The target was a DUF2789 domain-containing protein from Gammaproteobacteria.

Target sequence: METFNHNLSNLFSQLGLNNSQSFIESFLCEHHLEQNETLTEASFWQPAQKRFLKESQEQDADWSEVIDQLDTLLRK

Starting antibody Fv, numbered sequentially along each chain: VH: QVQLVQSGAEVKKPGASVKVSCKAFGYSFTRYAIHWVRQAPGQGLEWVGWISTHKDKTNYAQKFQGRVTMTRDTSISTAYMELSRLRSDDTAVYYCARLPINSQDNVIWGQGTMVTVSS VL: DIQMTQSPSSVSASVGDRVTIACRASESINNQLNWYQQRPGKAPQLLIYAASSLASGVPSRFSGSGSGTDFTLTINSLQPEDFATYYCQQLYDPPYTFGGGTKLEIK

Folding the sequences together gives this model.
């Protein structure tokens, strides 16, 4: 059985990034989504990361919830 | 044209402060943090810190904690770095940069600001 | 803090040569590493991001490899404009430290 630990830390790990709280905070402070921007099309993602985010948001309810959380945090 | 334009060279005495500006053109200023990096003459690059342009949060390298202050004015798309209690070993070119930490080919550097600290 | 160690500190090479520059992190940084070129008197310019991805407009004679702690920048068929100083930078955890640089000089 795959782990059900769907949170921001595990999302960043799946994206191939540092998943520590300090790095996640830095990422959230260093990037901002404007009102008219789509999370999965943001220029700060690498191509493979964009594909993962799009597919996971469309096809995986557990990841979709975490991705929506990330979206909210990048707009604050 | 996307670019970062910095204020001009400064000459300061030890114990003074300097404030360098960095104005963004051609992109939405609040989308990315601004990083500050310095380079002493003949030396390598040294990361000073970053400022979030939309959240007014900062992260400073430990070496500069207590002497550096980074601010921004979103109404004029400008970031600032102020370094206080200057020493001769603070003599360097100071760069601002848009450095997306998850990296794309959208890294942009300012032209640099020479700060000279001499008695 | 993550220490970035570059080697060699300088290299003498001729046009047409192949040059390899190494960068080692004191702990794993996944692939979160950039390579920069800096010409004298100029700001750095991005060459490679995510350890191996070529930045837009950078000639294909540049390539990057590695993950974890050991990384290399390779320049195939060195050109006159490639004589500059090269830096690696980790973007894994702040402070986002740089390597000490490698100066590439014409032989």
């Amino acid at each position: 059985m795959e782990t059900f630990n769907h949170n921001l830390s595990n999302l960043f790990s799946q994206l191939g990034l540092n998943n520590s709280q300090s790095f996640i905070e830095s990422f959230l402070c260093e990037h901002h989504l404007e009102q008219n921007e789509t999370l999965t099309e943001a220029s700060f993602w690498q191509p493979a990361q964009k594909r993962f985010l799009k597919e996971s948001q469309e096809q995986d309810a557990d990841w979709s919830e975490v991705i929506d959380q990330l979206d909210t945090l990048l707009r604050k | 044209q996307v670019q970062l334009v910095q204020s001009g060279a400064e000459v300061k005495k030890p114990g003074a402060s300097v404030k360098v500006s960095c104005k963004a053109f051609g992109y939405s200023f609040t989308r990315y943090a601004i990083h500050w990096v310095r380079q002493a003459p003949g030396q390598g690059l040294e990361w000073v810190g970053w400022i979030s342009t939309h959240k007014d949060k900062t992260n400073y390298a430990q070496k500069f904690q207590g002497r550096v202050t980074m601010t921004r004015d979103t109404s004029i798309s400008t970031a600032y770095m102020e370094l206080s209690r200057l020493r001769s070993d603070d003599t360097a070119v100071y760069y601002c940069a848009r450095l997306p930490i998850n990296s794309q080919d959208n890294v942009i550097w300012g032209q640099g600001t020479m700060v000279t600290v001499s008695s | 803090d993550i220490q970035m160690t570059q080697s060699p500190s300088s290299v003498s090479a001729s046009v047409g040569d192949r040059v390899t520059i190494a960068c080692r992190a004191s702990e794993s940084i996944n692939n979160q590493l950039n390579w920069y070129q800096q010409r004298p008197g100029k700001a750095p310019q991005l060459l490679i991001y995510a350890a191996s991805s070529l930045a837009s407009g950078v000639p294909s004679r540049f390539s990057g490899s590695g993950s974890g702690t050991d990384f290399t920048l390779t320049i195939n068929s060195l050109q006159p404009e490639d004589f500059a100083t090269y830096y690696c930078q980790q973007l894994y955890d702040p402070p986002y430290t740089f390597g000490g640089g490698t100066k590439l000089e014409i032989k």

All structures and binding effects described here came from computation, not measurement.

The first candidate carried light-chain Gln32Tyr, and the modelled interface deteriorated sharply relative to the starting design, which remained the parent. The CDR-L1 glutamine had rested against target Leu17 and hydrogen-bonded to the backbone of target Asn18. No reliable pose emerged with tyrosine, whose rigid ring may have been unable to reproduce that bond in the available space.

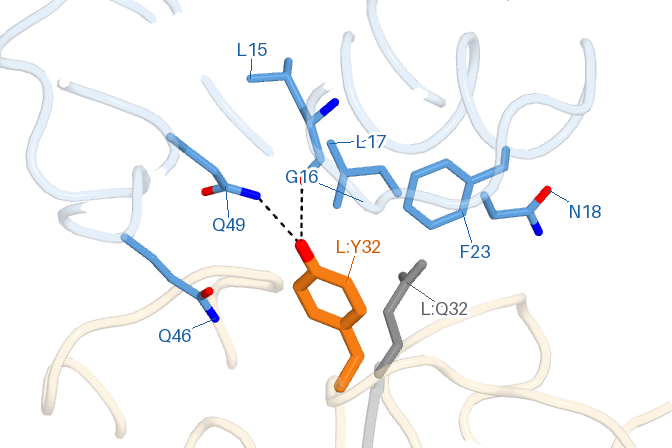
Light-chain Gln32Tyr near target Leu17 and Asn18, with the old side chain gray, the new one orange and target residues blue. Throughout, dashed lines are the polar contacts of just the one model drawn; the text goes by what most predictions agree on, which may be fewer bonds.

With light-chain Tyr49Leu and Asp93Leu together, the modelled interface deteriorated. The framework tyrosine had lain against target Gln46, while the CDR-L3 aspartate had only grazed target Asn18, Ser20 and Ser22. Losing an aromatic surface or putting leucine beside polar residues could each have been costly, but the pose was uncertain, and neither substitution was kept.

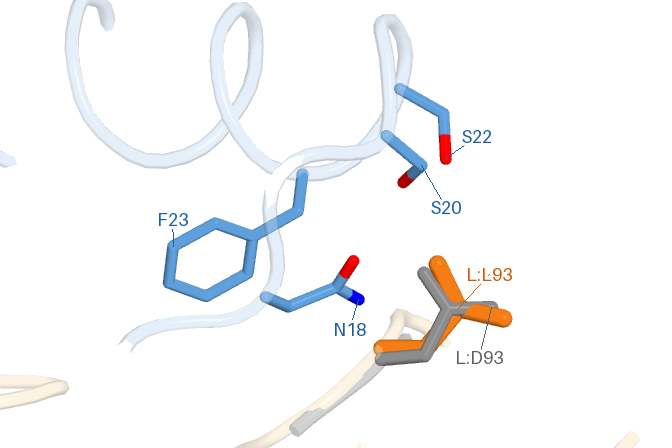
Light-chain Asp93Leu beside target Asn18, Ser20 and Ser22.

Light-chain Asn31Asp left the modelled interface essentially unchanged. This CDR-L1 asparagine had brushed target Gly16 and Gln46, and aspartate brushed only Gly16. Elsewhere, heavy-chain Gln104 lost its hydrogen bond to the backbone of target Ser43. A negative charge of similar size seemed tolerable at so marginal a contact, but it was not carried forward.

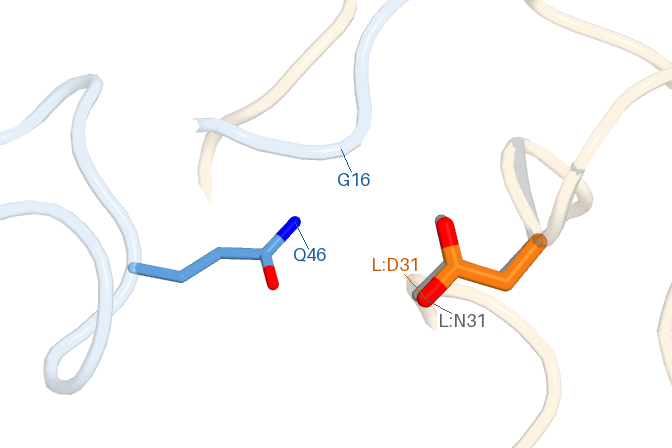
Light-chain Asn31Asp with target Gly16 and Gln46.

Pairing heavy-chain Ser28Tyr with light-chain Asn31Tyr made the modelled interface deteriorate, so the parent stood. The CDR-H1 serine had hydrogen-bonded to target Glu34, whereas the asparagine had made only glancing contacts. The candidate could not be placed with confidence. Bulky rings may have suited these small polar sites poorly, though neither was tested alone.

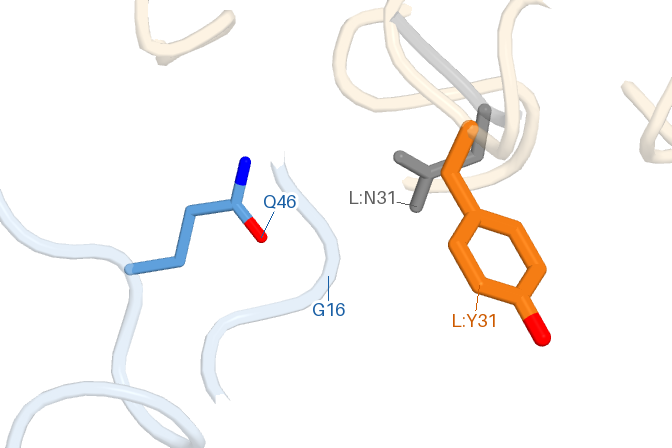
Light-chain Asn31Tyr near target Gly16 and Gln46.

Heavy-chain Pro100Ser came next, and the modelled interface improved. The CDR-H3 proline had skimmed target His31, and serine made no steady contact, so the benefit appeared indirect. Heavy-chain Asn102 gained contact with target Trp45, and hydrogen bonds formed from heavy-chain Ser103 to the target Ser43 backbone and from light-chain Asp93 to target Asn18. Heavy-chain Thr30, His35 and Lys55 lost hydrogen bonds in exchange. Because proline restricts the backbone, its removal may have let the loop settle differently. This candidate became the parent.

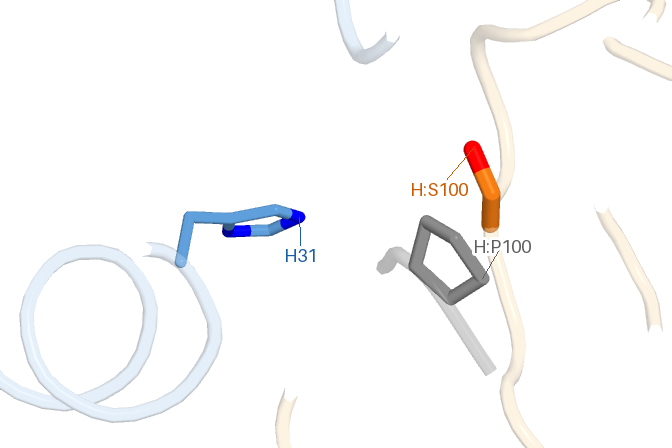
Heavy-chain Pro100Ser beside target His31.

Heavy-chain His54Arg and Lys57His, both in CDR-H2, improved the modelled interface. Arginine kept the old histidine's contact with target His32, but not its contact with target Cys29 or its bonds to the backbone of target Leu28 and His31. Heavy-chain position 57 stayed against Cys29. Although CDR-H1 lost contacts, heavy-chain Ser100 gained a hydrogen bond to target His31, and heavy-chain Ile101 settled against target Phe23 and Ser26. The gain may therefore have come through CDR-H3. Both substitutions entered the parent, their separate contributions unknown.

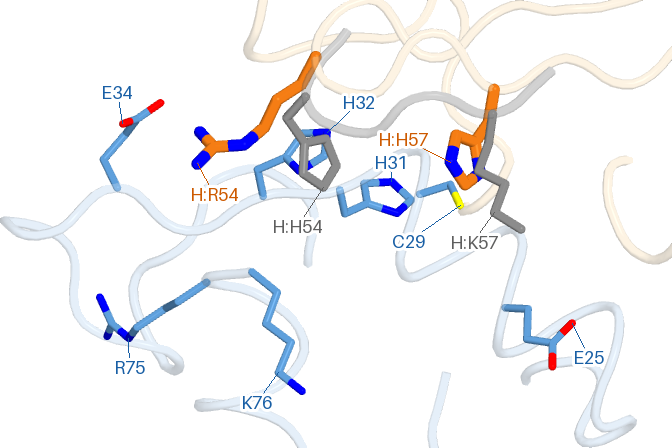
Heavy-chain His54Arg and Lys57His with target Cys29, His31 and His32.

On this parent, heavy-chain Ala33Gln caused the modelled interface to deteriorate. The CDR-H1 glutamine kept alanine's contact with target Glu30 and added a hydrogen bond to it. However, heavy-chain Ser100 lost its bond to target His31, and heavy-chain Ile101 lost its contact with target Ser26 and its backbone bond to Glu30. The new bond apparently did not repay those losses, and the candidate was set aside.

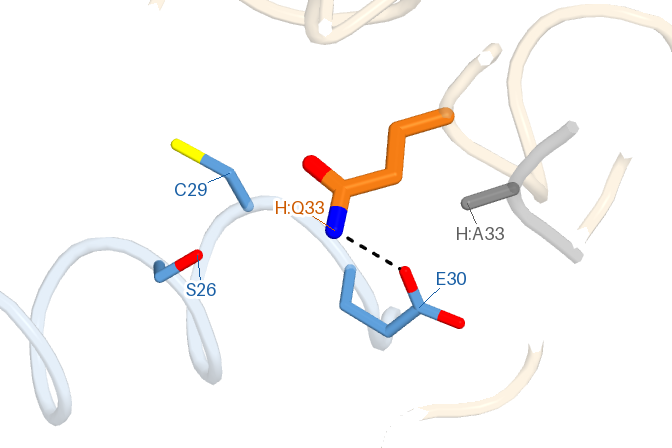
Heavy-chain Ala33Gln near target Ser26, Cys29 and Glu30.

When heavy-chain Ala33Gln was combined with heavy-chain Asn102Met, the modelled interface deteriorated severely. In the parent, this CDR-H3 asparagine lay against target Leu17 and Phe27 and hydrogen-bonded to target Gln46, Gln49 and the Phe44 backbone. Methionine lacks the amide for that network, a plausible reason for the larger setback, although no dependable pose was available to confirm it.

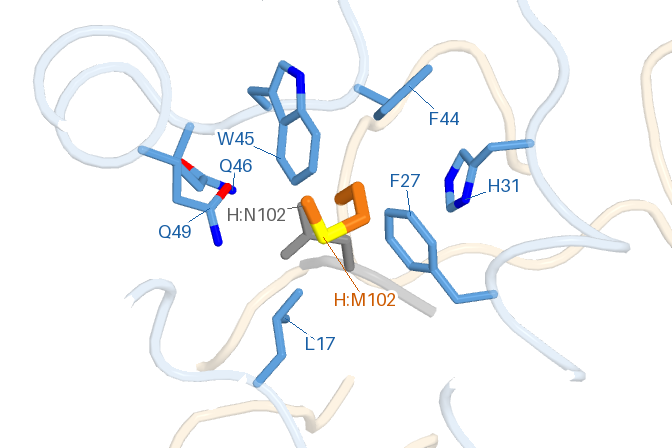
Heavy-chain Asn102Met among target Leu17, Phe27, Phe44, Gln46 and Gln49.

The next candidate joined heavy-chain Tyr32Thr to light-chain Asn31Thr, and its modelled interface deteriorated greatly. The CDR-H1 tyrosine had only grazed target Ser43, but the asparagine by now hydrogen-bonded to target Gln46. The new arrangement was unresolved. Threonine might have fallen short of Gln46, or the tyrosine might have been supporting its own loop.

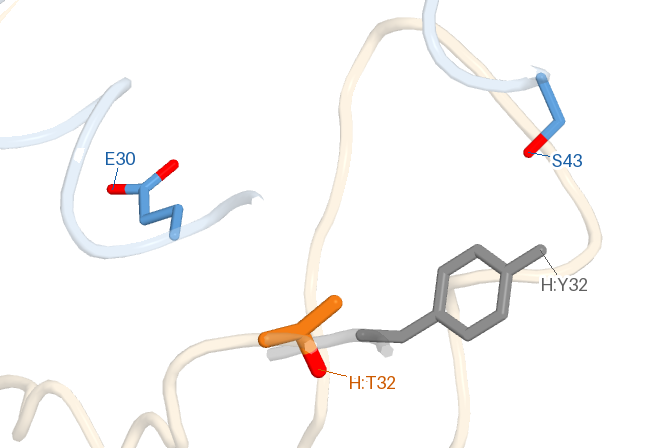
Heavy-chain Tyr32Thr with target Glu30 and Ser43.

Light-chain Asn31Leu with Asp93Asn brought a steep deterioration in the modelled interface, again leaving the parent in place. The original residues had hydrogen-bonded to target Gln46 and Asn18, respectively. Leucine's side chain cannot form such a bond, and asparagine lacks aspartate's charge. Either could have mattered, but the prediction gave no trustworthy pose.

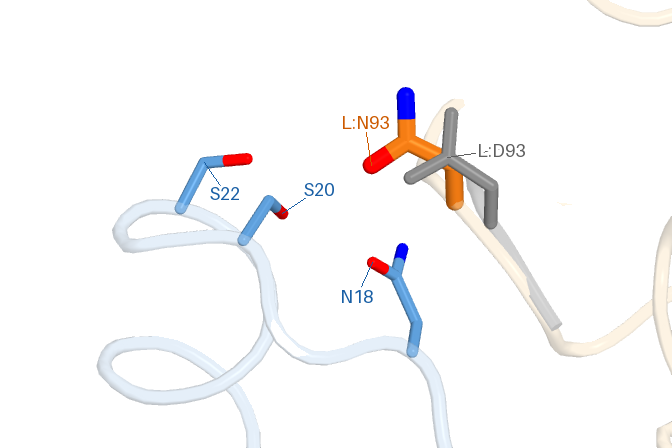
Light-chain Asp93Asn near target Asn18, Ser20 and Ser22.

After heavy-chain Ser100Pro and Ile101Val, the modelled interface deteriorated. Restoring proline removed serine's hydrogen bonds to target Glu30 and His31. The shorter valine retained contact with target Phe23, Phe27 and Glu30 but no longer reached Ser26, and heavy-chain Asn102 lost contact with target Phe27. New bonds from heavy-chain Arg54 to the target backbone seemingly could not offset a looser CDR-H3, and the pair was dropped.

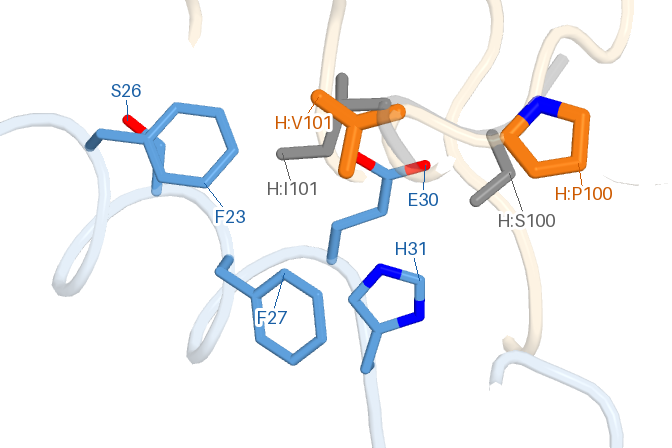
Heavy-chain Ser100Pro and Ile101Val with target Phe23, Ser26, Phe27, Glu30 and His31.

Heavy-chain Ala33Glu and Asn102Met were then combined, and the modelled interface deteriorated. Glutamate put a negative charge close to target Glu30, where repulsion would be expected. Methionine nestled among target Leu17, Phe27, His31 and Phe44 but made none of asparagine's hydrogen bonds, and heavy-chain Ser100 lost its bond to His31. Neither substitution was retained.

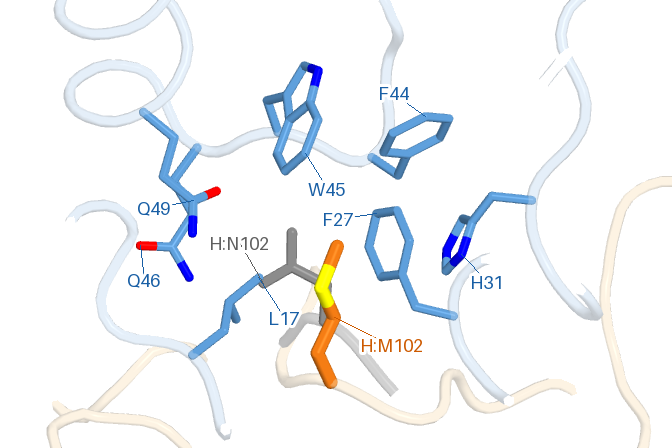
Heavy-chain Asn102Met beside target Leu17, Phe27, His31 and Phe44.

By itself, heavy-chain Asn102Met made the modelled interface deteriorate drastically. No convincing pose was found, but this candidate isolated the substitution and suggested that the site needed asparagine's hydrogen bonds despite its hydrophobic neighbours. The contacts did not explain why the setback had been milder alongside heavy-chain Ala33Glu.

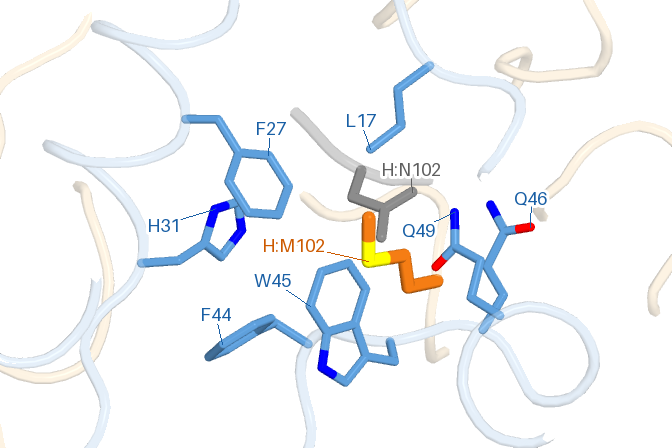
Heavy-chain Asn102Met laid onto the parent's pose, near target Phe44, Gln46 and Gln49.

Heavy-chain Ala33Gln returned with light-chain Pro94Ala, and the modelled interface improved. Glutamine lay against target Glu30 as alanine had, while the CDR-L3 position made no steady target contact before or after. Heavy-chain Gln104 traded a bond to the backbone of target Phe44 for one to that of Ser43, and heavy-chain Asn102 lost contact with target Phe27. These shifts did not explain the gain. Since Ala33Gln alone had harmed the same parent, Pro94Ala made the difference in this pairing, perhaps by relaxing its loop. The pair was carried forward as the new parent.

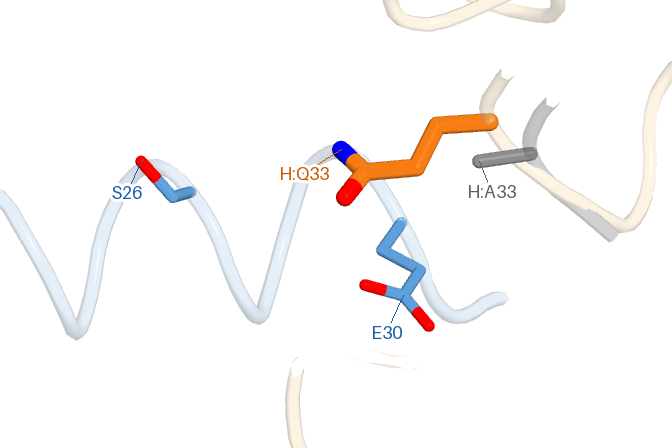
Heavy-chain Ala33Gln with target Ser26 and Glu30.

With heavy-chain Arg54Tyr and light-chain Tyr92Lys, the modelled interface deteriorated sharply. The new tyrosine still touched target His32 but lost arginine's hydrogen bonds to it and to the backbone of target Leu28 and Lys76. In CDR-L3, lysine preserved the contacts with target Asn18 but lost the one with Leu17. Both losses may have contributed, and the parent was kept.

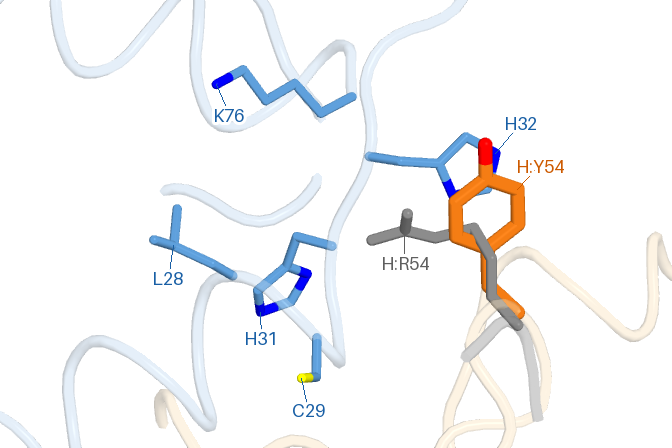
Heavy-chain Arg54Tyr near target Leu28, His32 and Lys76.

Heavy-chain Ser52Asn together with Ile101Thr produced a severe deterioration in the modelled interface. The CDR-H2 serine had sat against target Cys29 and hydrogen-bonded to its backbone, while isoleucine had covered target Phe23, Ser26 and Phe27. The candidate's placement was uncertain. Asparagine may have crowded the first site, and polar threonine may have been a poor partner for the aromatic rings.

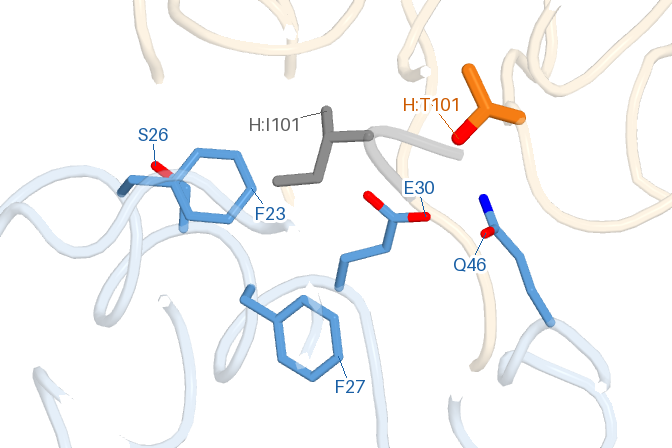
Heavy-chain Ile101Thr laid onto the parent's pose, beside target Phe23, Ser26 and Phe27.

The best design overall carried heavy-chain Ala33Gln, His54Arg, Lys57His and Pro100Ser with light-chain Pro94Ala. Its modelled interface was confidently predicted and greatly improved over the start.

Final sequence: VH: QVQLVQSGAEVKKPGASVKVSCKAFGYSFTRYQIHWVRQAPGQGLEWVGWISTRKDHTNYAQKFQGRVTMTRDTSISTAYMELSRLRSDDTAVYYCARLSINSQDNVIWGQGTMVTVSS VL: DIQMTQSPSSVSASVGDRVTIACRASESINNQLNWYQQRPGKAPQLLIYAASSLASGVPSRFSGSGSGTDFTLTINSLQPEDFATYYCQQLYDAPYTFGGGTKLEIK

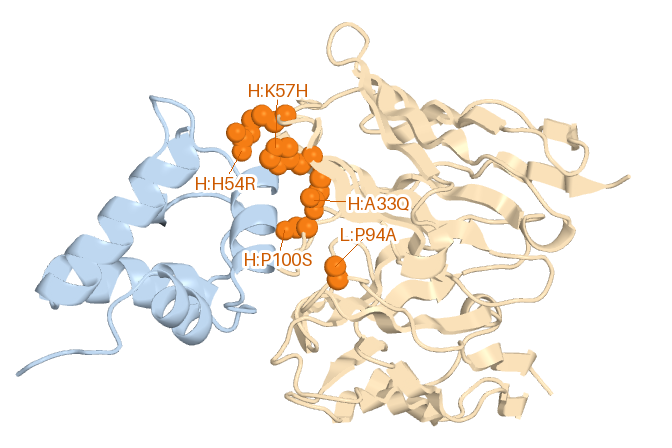
The whole final complex, with the target pale blue, the binder pale orange and side chains that differ from the start as orange spheres.

The predictions favored an interface centred on heavy-chain CDR-H3. There, a small polar Ser100 bonded to target Glu30 and His31, a hydrophobic Ile101 covered target Phe23 and Phe27, and the amide-bearing Asn102 engaged target Phe44, Gln46 and Gln49. Beside them, the favored heavy chain had a small Ser52 at target Cys29 and a long hydrogen-bond donor, Arg54, at target His32. The light chain supplied polar Asn31 and Asp93 for target Gln46 and Asn18, and aromatic Tyr92 for target Leu17. Many of these preferences rested on paired substitutions, and heavy-chain Gln33 was favored only alongside light-chain Ala94.

The predictions argued most directly against methionine at heavy-chain 102 and tyrosine at light-chain 32. More tentatively, they favored avoiding proline at heavy-chain 100, a smaller or polar side chain at heavy-chain 101, and a negative charge beside target Glu30.